Designing a nanobody against a rhodanese domain-containing protein

The starting design is a nanobody that rests its CDR loops and part of its framework on a mostly helical surface of the target, a rhodanese domain-containing protein from Actinomycetota. All structures and binding changes here are computed predictions, not laboratory observations.

Target: MGDIPQVPATELPDDFTDEPGRVLLDVREDDEWNAGHVRGALHIPLGEIPARLDEIDLDSELLVICHSSGRSMRVLQYLEQVGVDGSCVRGGMLAWLENEKPVQTGSGDSRSSDAGSSGDAK

Starting nanobody: EVQLVESGGGLVQPGGSLTLSCAASGFTISDYVMAWYRQAPGKKRELVAYILADDRTNYMKSVKGRFTISRDNAKNSVYLQMNSLRAEDTAVYYCAAFGPIYRPGYWGQGTLVTVSS

This is the structural model for those sequences.
Amino acid sequence: MGDIPQVPATELPDDFTDEPGRVLLDVREDDEWNAGHVRGALHIPLGEIPARLDEIDLDSELLVICHSSGRSMRVLQYLEQVGVDGSCVRGGMLAWLENEKPVQTGSGDSRSSDAGSSGDAK
Amino acid sequence: EVQLVESGGGLVQPGGSLTLSCAASGFTISDYVMAWYRQAPGKKRELVAYILADDRTNYMKSVKGRFTISRDNAKNSVYLQMNSLRAEDTAVYYCAAFGPIYRPGYWGQGTLVTVSS
Repeated sequence: MGDIPQVPATELPDDFTDEPGRVLLDVREDDEWNAGHVRGALHIPLGEIPARLDEIDLDSELLVICHSSGRSMRVLQYLEQVGVDGSCVRGGMLAWLENEKPVQTGSGDSRSSDAGSSGDAK
Repeated sequence: EVQLVESGGGLVQPGGSLTLSCAASGFTISDYVMAWYRQAPGKKRELVAYILADDRTNYMKSVKGRFTISRDNAKNSVYLQMNSLRAEDTAVYYCAAFGPIYRPGYWGQGTLVTVSS
């Protein structure tokens, strides 16, 4: 029942690829992810979270992002039941973009795509 | 009525082994994330291990390599094999089940494990 912490996008790095001890979990659908996402984020659509729970590193600080905040809060409530604590990125990808933080489109350099798994995007 | 009933707790010497069992009734565990938690006196309840519906597993760092979670869908049961037990493993151990993201989870009553010389 306790309040889920929120973190402003401005306090977060632009790229999570080499962010030790922290995971940014993007719970949006594939089309939203492909249209623009934070580089280095872990992508698991909300409905897939129970089936893919093992992809979330239990020893890392967890941050969850969606379009605004609703899906992230729902995922965090579920994860709290499982014993995984985390924080919501305040305002989601909307806030990320409003603060002019960079995004990556499609795959190439993202862990969520298999089409460009080789050094392809170029 | 949904029930999760833990068993197998007891007193064991350091370095020893113990198997906890969790029998589920009122639902079928095959599509659930099944988990073990523990709570030591004066401490917050903490996740020990979980097993996904497709049998992939994960463990907290302090028990990895010593504990093994498993499930038997035919018996509607989940197990925690605990090896190389230490005094800090002393706790009440709880079985839990988590289904779809929009549903609350189920919890058992707990079984006490005491690791003591």

Numbering is sequential along each chain. From CDR3, Ile101 lies in a largely hydrophobic patch around target Leu46, Ile49 and Tyr78. From CDR2, Tyr50, Leu52 and Arg56 gather around target Asp54, while framework Tyr37 hydrogen-bonds to the backbone of target Val82. This design is the first running best.

Problem: How does I101L/R103H in CDR3 compare with the start?

Solution: It underperforms in silico. Ile101 originally touches target Leu46, Ile49, Pro50, Val75 and Tyr78, whereas Arg103 only grazes target Gln81. The mutant cannot be placed reliably. Leucine's different branching may fit less well, but neither replacement is tested alone.

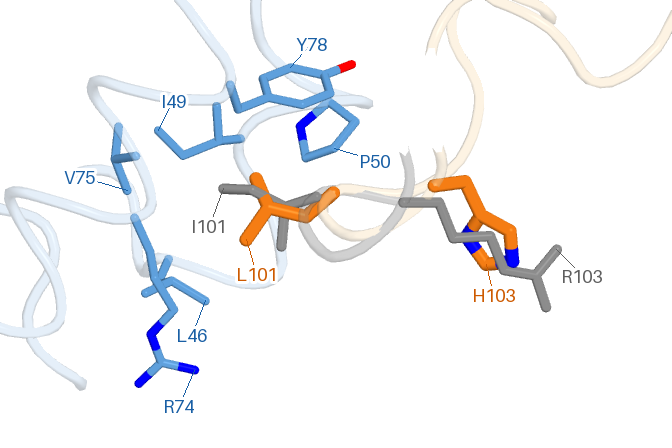
I101L/R103H near target Leu46, Ile49 and Tyr78, with old side chains gray, new ones orange and target residues blue. These views use one predicted model apiece and draw its polar contacts as dashes; some don't hold up in repeat predictions, and the text doesn't count them.

Problem: What does L52N in CDR2 do?

Solution: It is predicted to diminish binding. Leu52 packs against target Asp54, and with asparagine the pose becomes uncertain. Nonpolar packing may matter here even beside a charged residue.

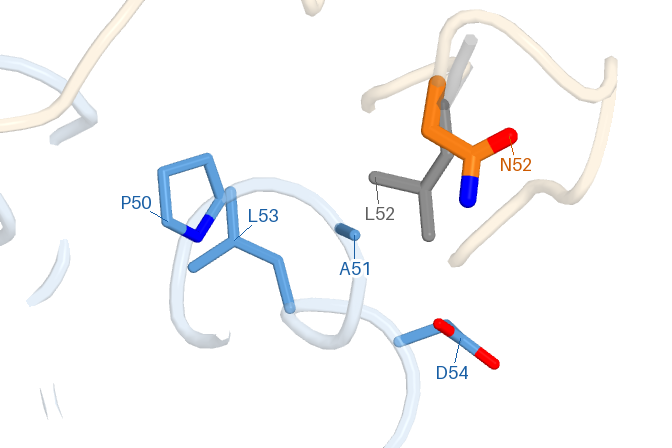
L52N beside target Leu53 and Asp54.

Problem: How does Y50R/R56Y in CDR2 fare?

Solution: It is far inferior by the score. Tyr50 hydrogen-bonds to the target backbone at Leu53 and Asp54. Arg56 does so at target Ala51 and forms a salt bridge with target Asp54, which tyrosine cannot reproduce. No dependable pose emerges, suggesting that these side chains are not interchangeable.

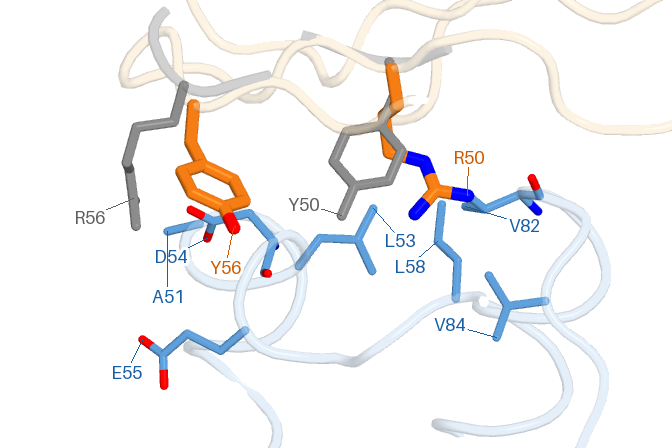
Y50R/R56Y overlaid on the earlier pose, near target Ala51, Leu53 and Asp54.

Problem: What follows from Y102L in CDR3?

Solution: The modelled interface deteriorates. Tyr102 lies against target Leu46 and Arg74, while the mutant's placement is unclear. A broad ring may cover that surface better than leucine.

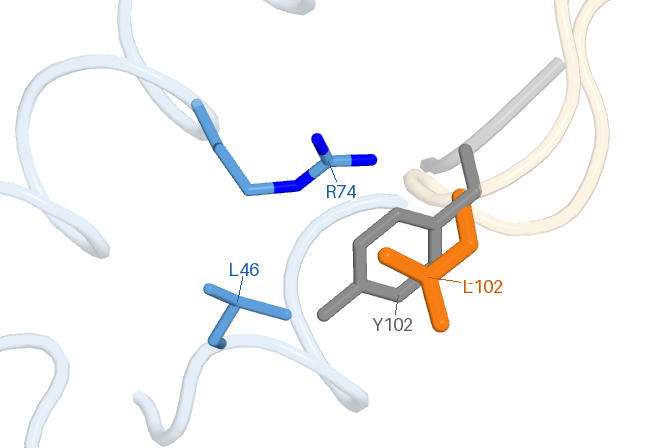
Y102L with target Leu46 and Arg74.

Problem: What is the effect of F98H in CDR3?

Solution: It outperforms the start in silico and becomes the running best. Both rings touch target Tyr78, Gln81 and Val82, so the contacts do not explain the gain. A more polar ring may suit the neighbouring glutamine.

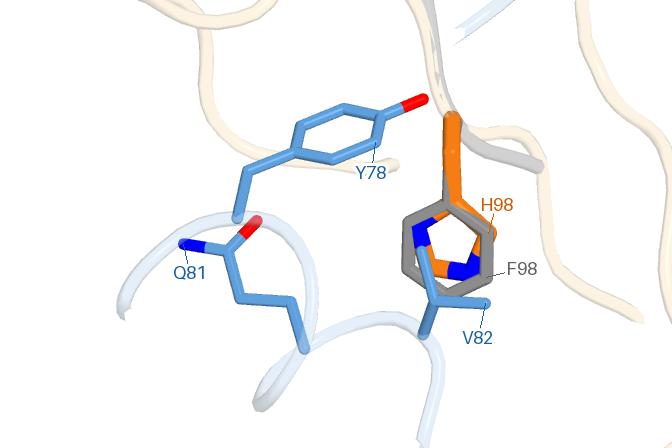
F98H against target Tyr78, Gln81 and Val82.

Problem: How does G99Y/Y102Q in CDR3 compare?

Solution: It underperforms heavily in silico. The backbone of Gly99 hydrogen-bonds to target Tyr78, and Tyr102 meets target Leu46 and Arg74. The mutant has no trustworthy pose; crowding at 99, losing the ring at 102, or both could be responsible.

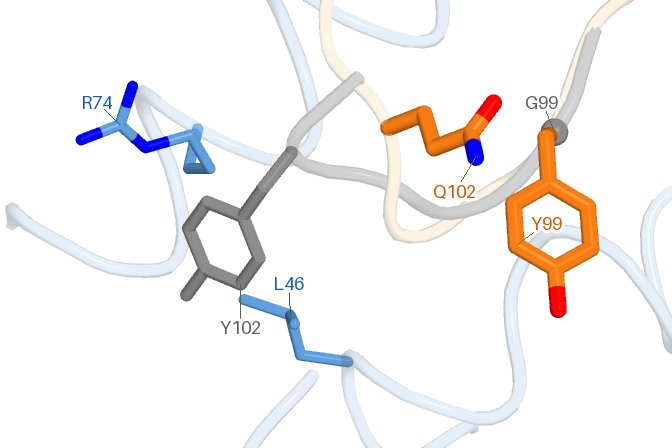
G99Y/Y102Q superimposed on the earlier pose, near target Leu46 and Arg74.

Problem: What happens with D31G/D55G, in CDR1 and CDR2?

Solution: The pair is predicted to boost binding and is carried forward. Neither position steadily touches the target, before or after. Elsewhere, Ile101 gains target Val75 and loses target Pro50 and Arg74. Less negative charge or freer loops might help, but the contacts leave the cause open.

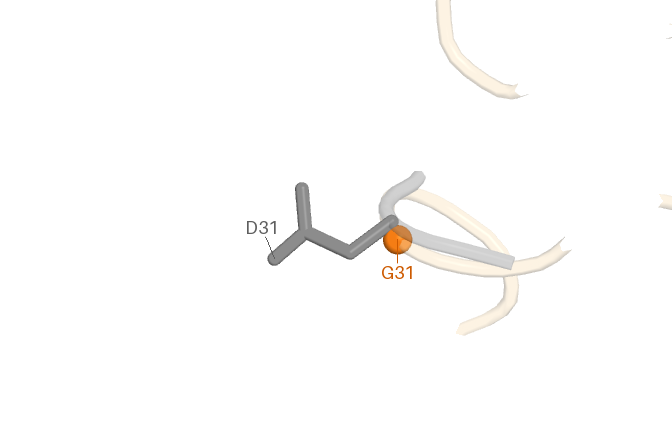
D31G, with no target residue close enough to draw.

Problem: Where does Y50K/I101R, in CDR2 and CDR3, rank?

Solution: By the score, it is much inferior to the running best. Positive charges replace both the tyrosine bonded to the target backbone and the isoleucine in the target's hydrophobic patch, and the binding mode is unresolved. Burying either charge is probably costly.

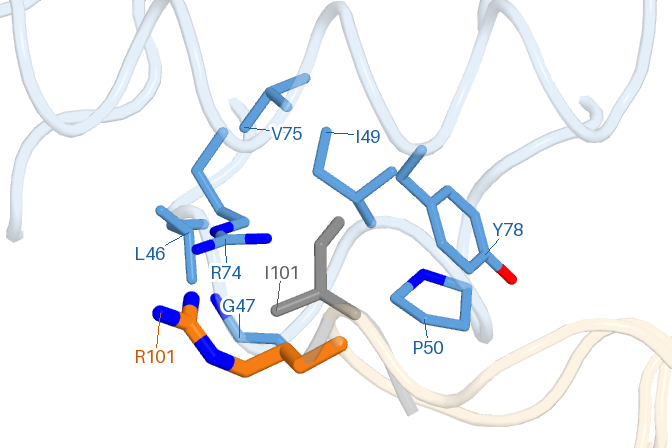
I101R overlaid on the earlier pose, among target Leu46, Ile49 and Tyr78.

Problem: What does P100D in CDR3 change?

Solution: The modelled interface deteriorates sharply. Pro100 brushes target Pro50 and Tyr78; aspartate brushes only the latter. Tyr37 gains a hydrogen bond to the backbone of target Gln81, but Gly99 loses its bond to target Tyr78. Proline's rigidity may hold the loop in shape.

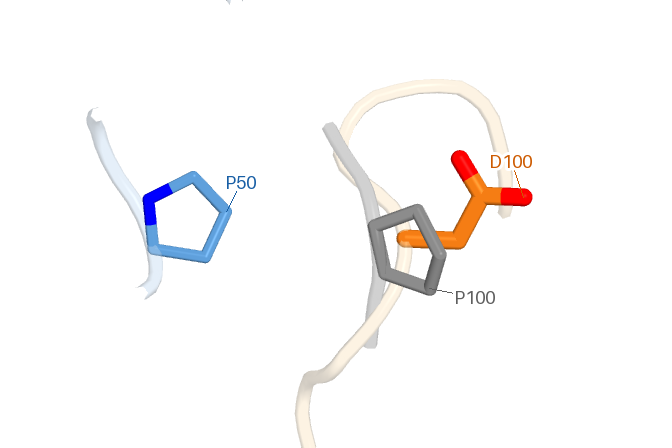
P100D near target Pro50.

Problem: How does G105P in CDR3 perform?

Solution: It is superior by the score and joins the running best. Gly105 makes only glancing contact with target Gln81 at this stage, whereas proline packs against it. The ring adds surface and may also steady the loop.

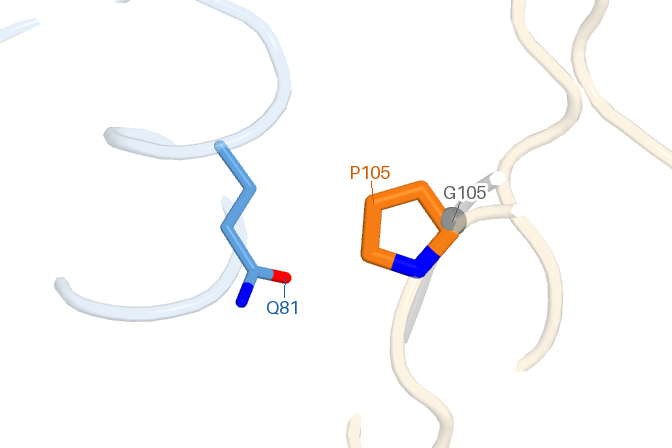
G105P beside target Gln81.

Problem: With Pro105 in place, what does P100D do?

Solution: It is predicted to diminish binding greatly. Light contact with target Pro50 and Tyr78 gives way to an uncertain pose, so Pro105 apparently cannot compensate for losing Pro100.

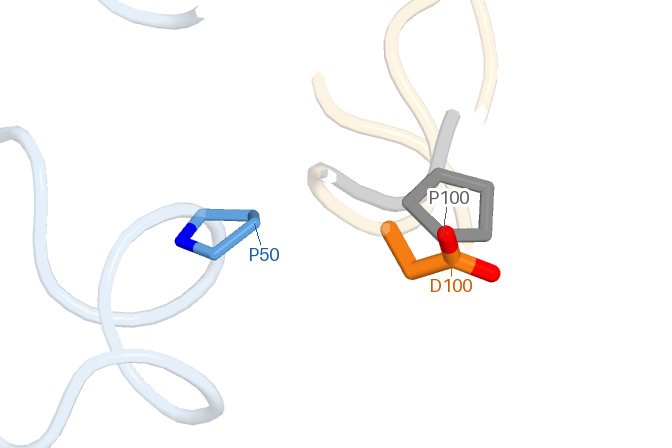
P100D alongside target Pro50.

Problem: What results from Y32D/N58S, in CDR1 and CDR2?

Solution: The modelled interface improves, and both replacements are kept. Position 32 has no stable target contact either way, and Ser58 only skims target Leu58, against which Asn58 packs. However, Val33 now reaches target Leu53, and Tyr37 hydrogen-bonds to the backbone of target Gln81. The nanobody may settle differently, though neither replacement can be credited alone.

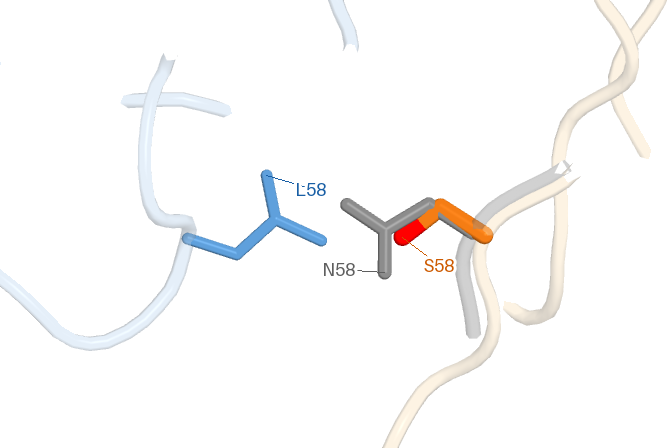
N58S next to target Leu58.

Problem: How does I101Y in CDR3 fare?

Solution: It underperforms by a wide margin in silico. Ile101 now contacts target Leu46, Ile49, Arg74 and Tyr78. Tyrosine trades target Ile49 for Pro50 and hydrogen-bonds to the backbone of target Leu46. Meanwhile Val33 loses target Pro50, and Gly99 loses its bond to target Tyr78. The larger ring seems to displace its neighbours, costing more than its new bond supplies.

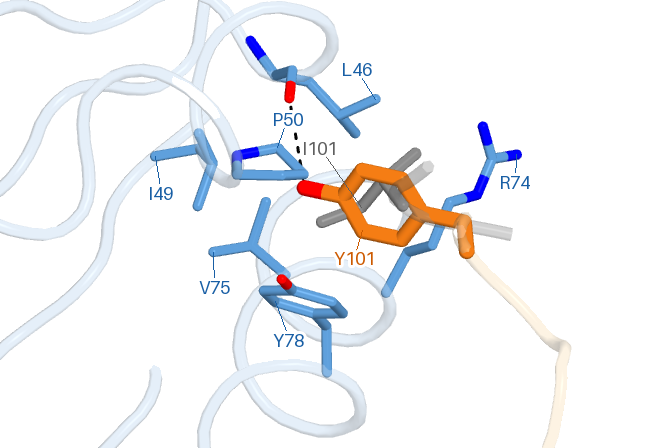
I101Y among target Leu46, Ile49, Pro50 and Tyr78.

Problem: What about I101T at the same site?

Solution: This mutant is far inferior by the score. Isoleucine's packing around target Leu46, Ile49 and Tyr78 gives way to no reliable arrangement. Threonine branches similarly but is probably too short and polar for the patch.

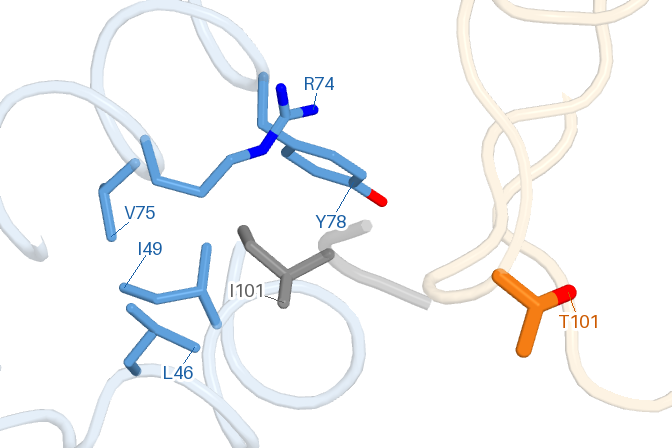
I101T superimposed on the earlier pose, near target Leu46, Ile49 and Tyr78.

Problem: What comes of Y50V/H98F, in CDR2 and CDR3?

Solution: The modelled interface deteriorates severely, and the pose is in doubt. Valine cannot make Tyr50's hydrogen bonds to the target backbone. H98F, beside target Gln81 and Val82, also reverses an earlier gain, so both may contribute.

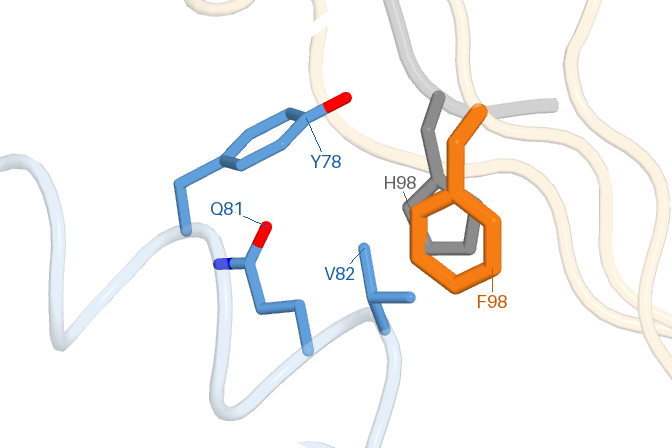
H98F with target Tyr78, Gln81 and Val82.

Problem: What does Y50R do on its own?

Solution: It is predicted to diminish binding substantially. Tyr50 packs against target Leu53 and bonds to the backbone there and at target Asp54; arginine yields no convincing placement. Since arginine can also donate hydrogen bonds, the rigid ring and precisely placed hydroxyl probably matter.

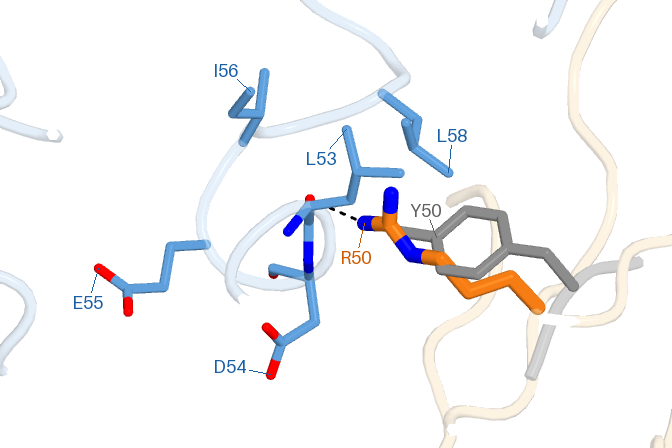
Y50R near target Leu53, Asp54 and Leu58.

Problem: How does Y50A/S58N in CDR2 compare?

Solution: In silico, it greatly underperforms the running best. Alanine removes the ring and hydroxyl that meet target Leu53 and Asp54, while asparagine returns near target Leu58. The new contacts cannot be assigned, but losing tyrosine is the likelier cause.

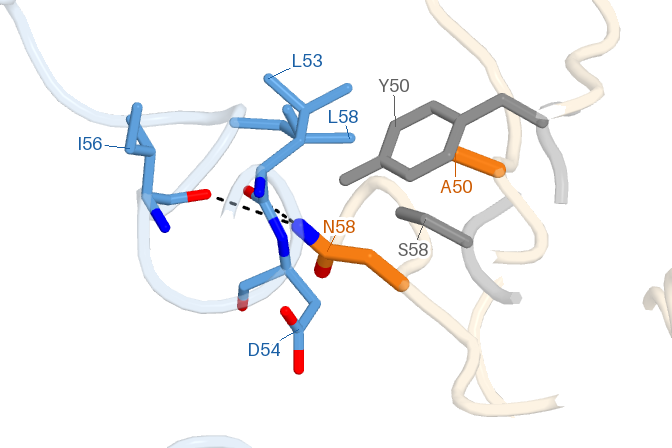
Y50A/S58N beside target Leu53, Asp54 and Leu58.

Problem: Where does Y50N/Y102L, in CDR2 and CDR3, stand?

Solution: It is markedly inferior by the score, with no credible pose. Asparagine is probably too short to reach the target backbone as Tyr50 does. Tyr102 now only grazes target Arg74, yet the earlier result for Y102L alone suggests it may share the blame.

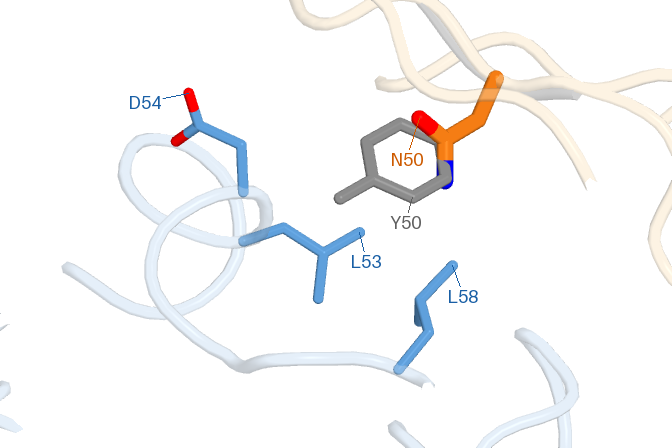
Y50N overlaid on the earlier pose, near target Leu53, Asp54 and Leu58.

The overall best design carries D31G/Y32D/D55G/N58S/F98H/G105P. It far outperforms the start in silico, and its interface is predicted with confidence.

Final nanobody: EVQLVESGGGLVQPGGSLTLSCAASGFTISGDVMAWYRQAPGKKRELVAYILADGRTSYMKSVKGRFTISRDNAKNSVYLQMNSLRAEDTAVYYCAAHGPIYRPPYWGQGTLVTVSS

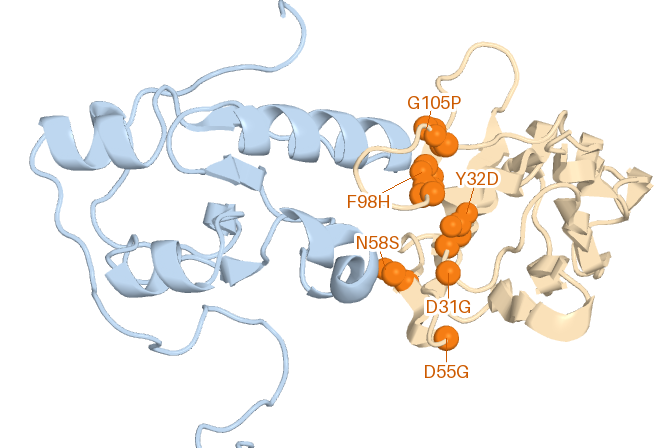
The final complex, with the target pale blue, the nanobody pale orange and side chains that differ from the start as orange spheres.

The predictions favor a binder with two anchors: a medium-sized hydrophobic side chain, isoleucine, at 101 against target Leu46, Ile49 and Tyr78, and tyrosine at 50 bonding to the target backbone at Leu53 and Asp54. Nonpolar Val33 and Leu52 add packing, Tyr37 bonds to the backbone of target Gln81 and Val82, and Arg56 and Lys61 form salt bridges with target Asp54 and Asp59, respectively. In CDR3, the predictions favor His98 and Pro105 beside target Gln81, with Gly99, Pro100 and Tyr102 retained. They disfavor giving up Tyr50, placing bulky or polar residues at 101, and introducing asparagine at 52 or aspartate at 100.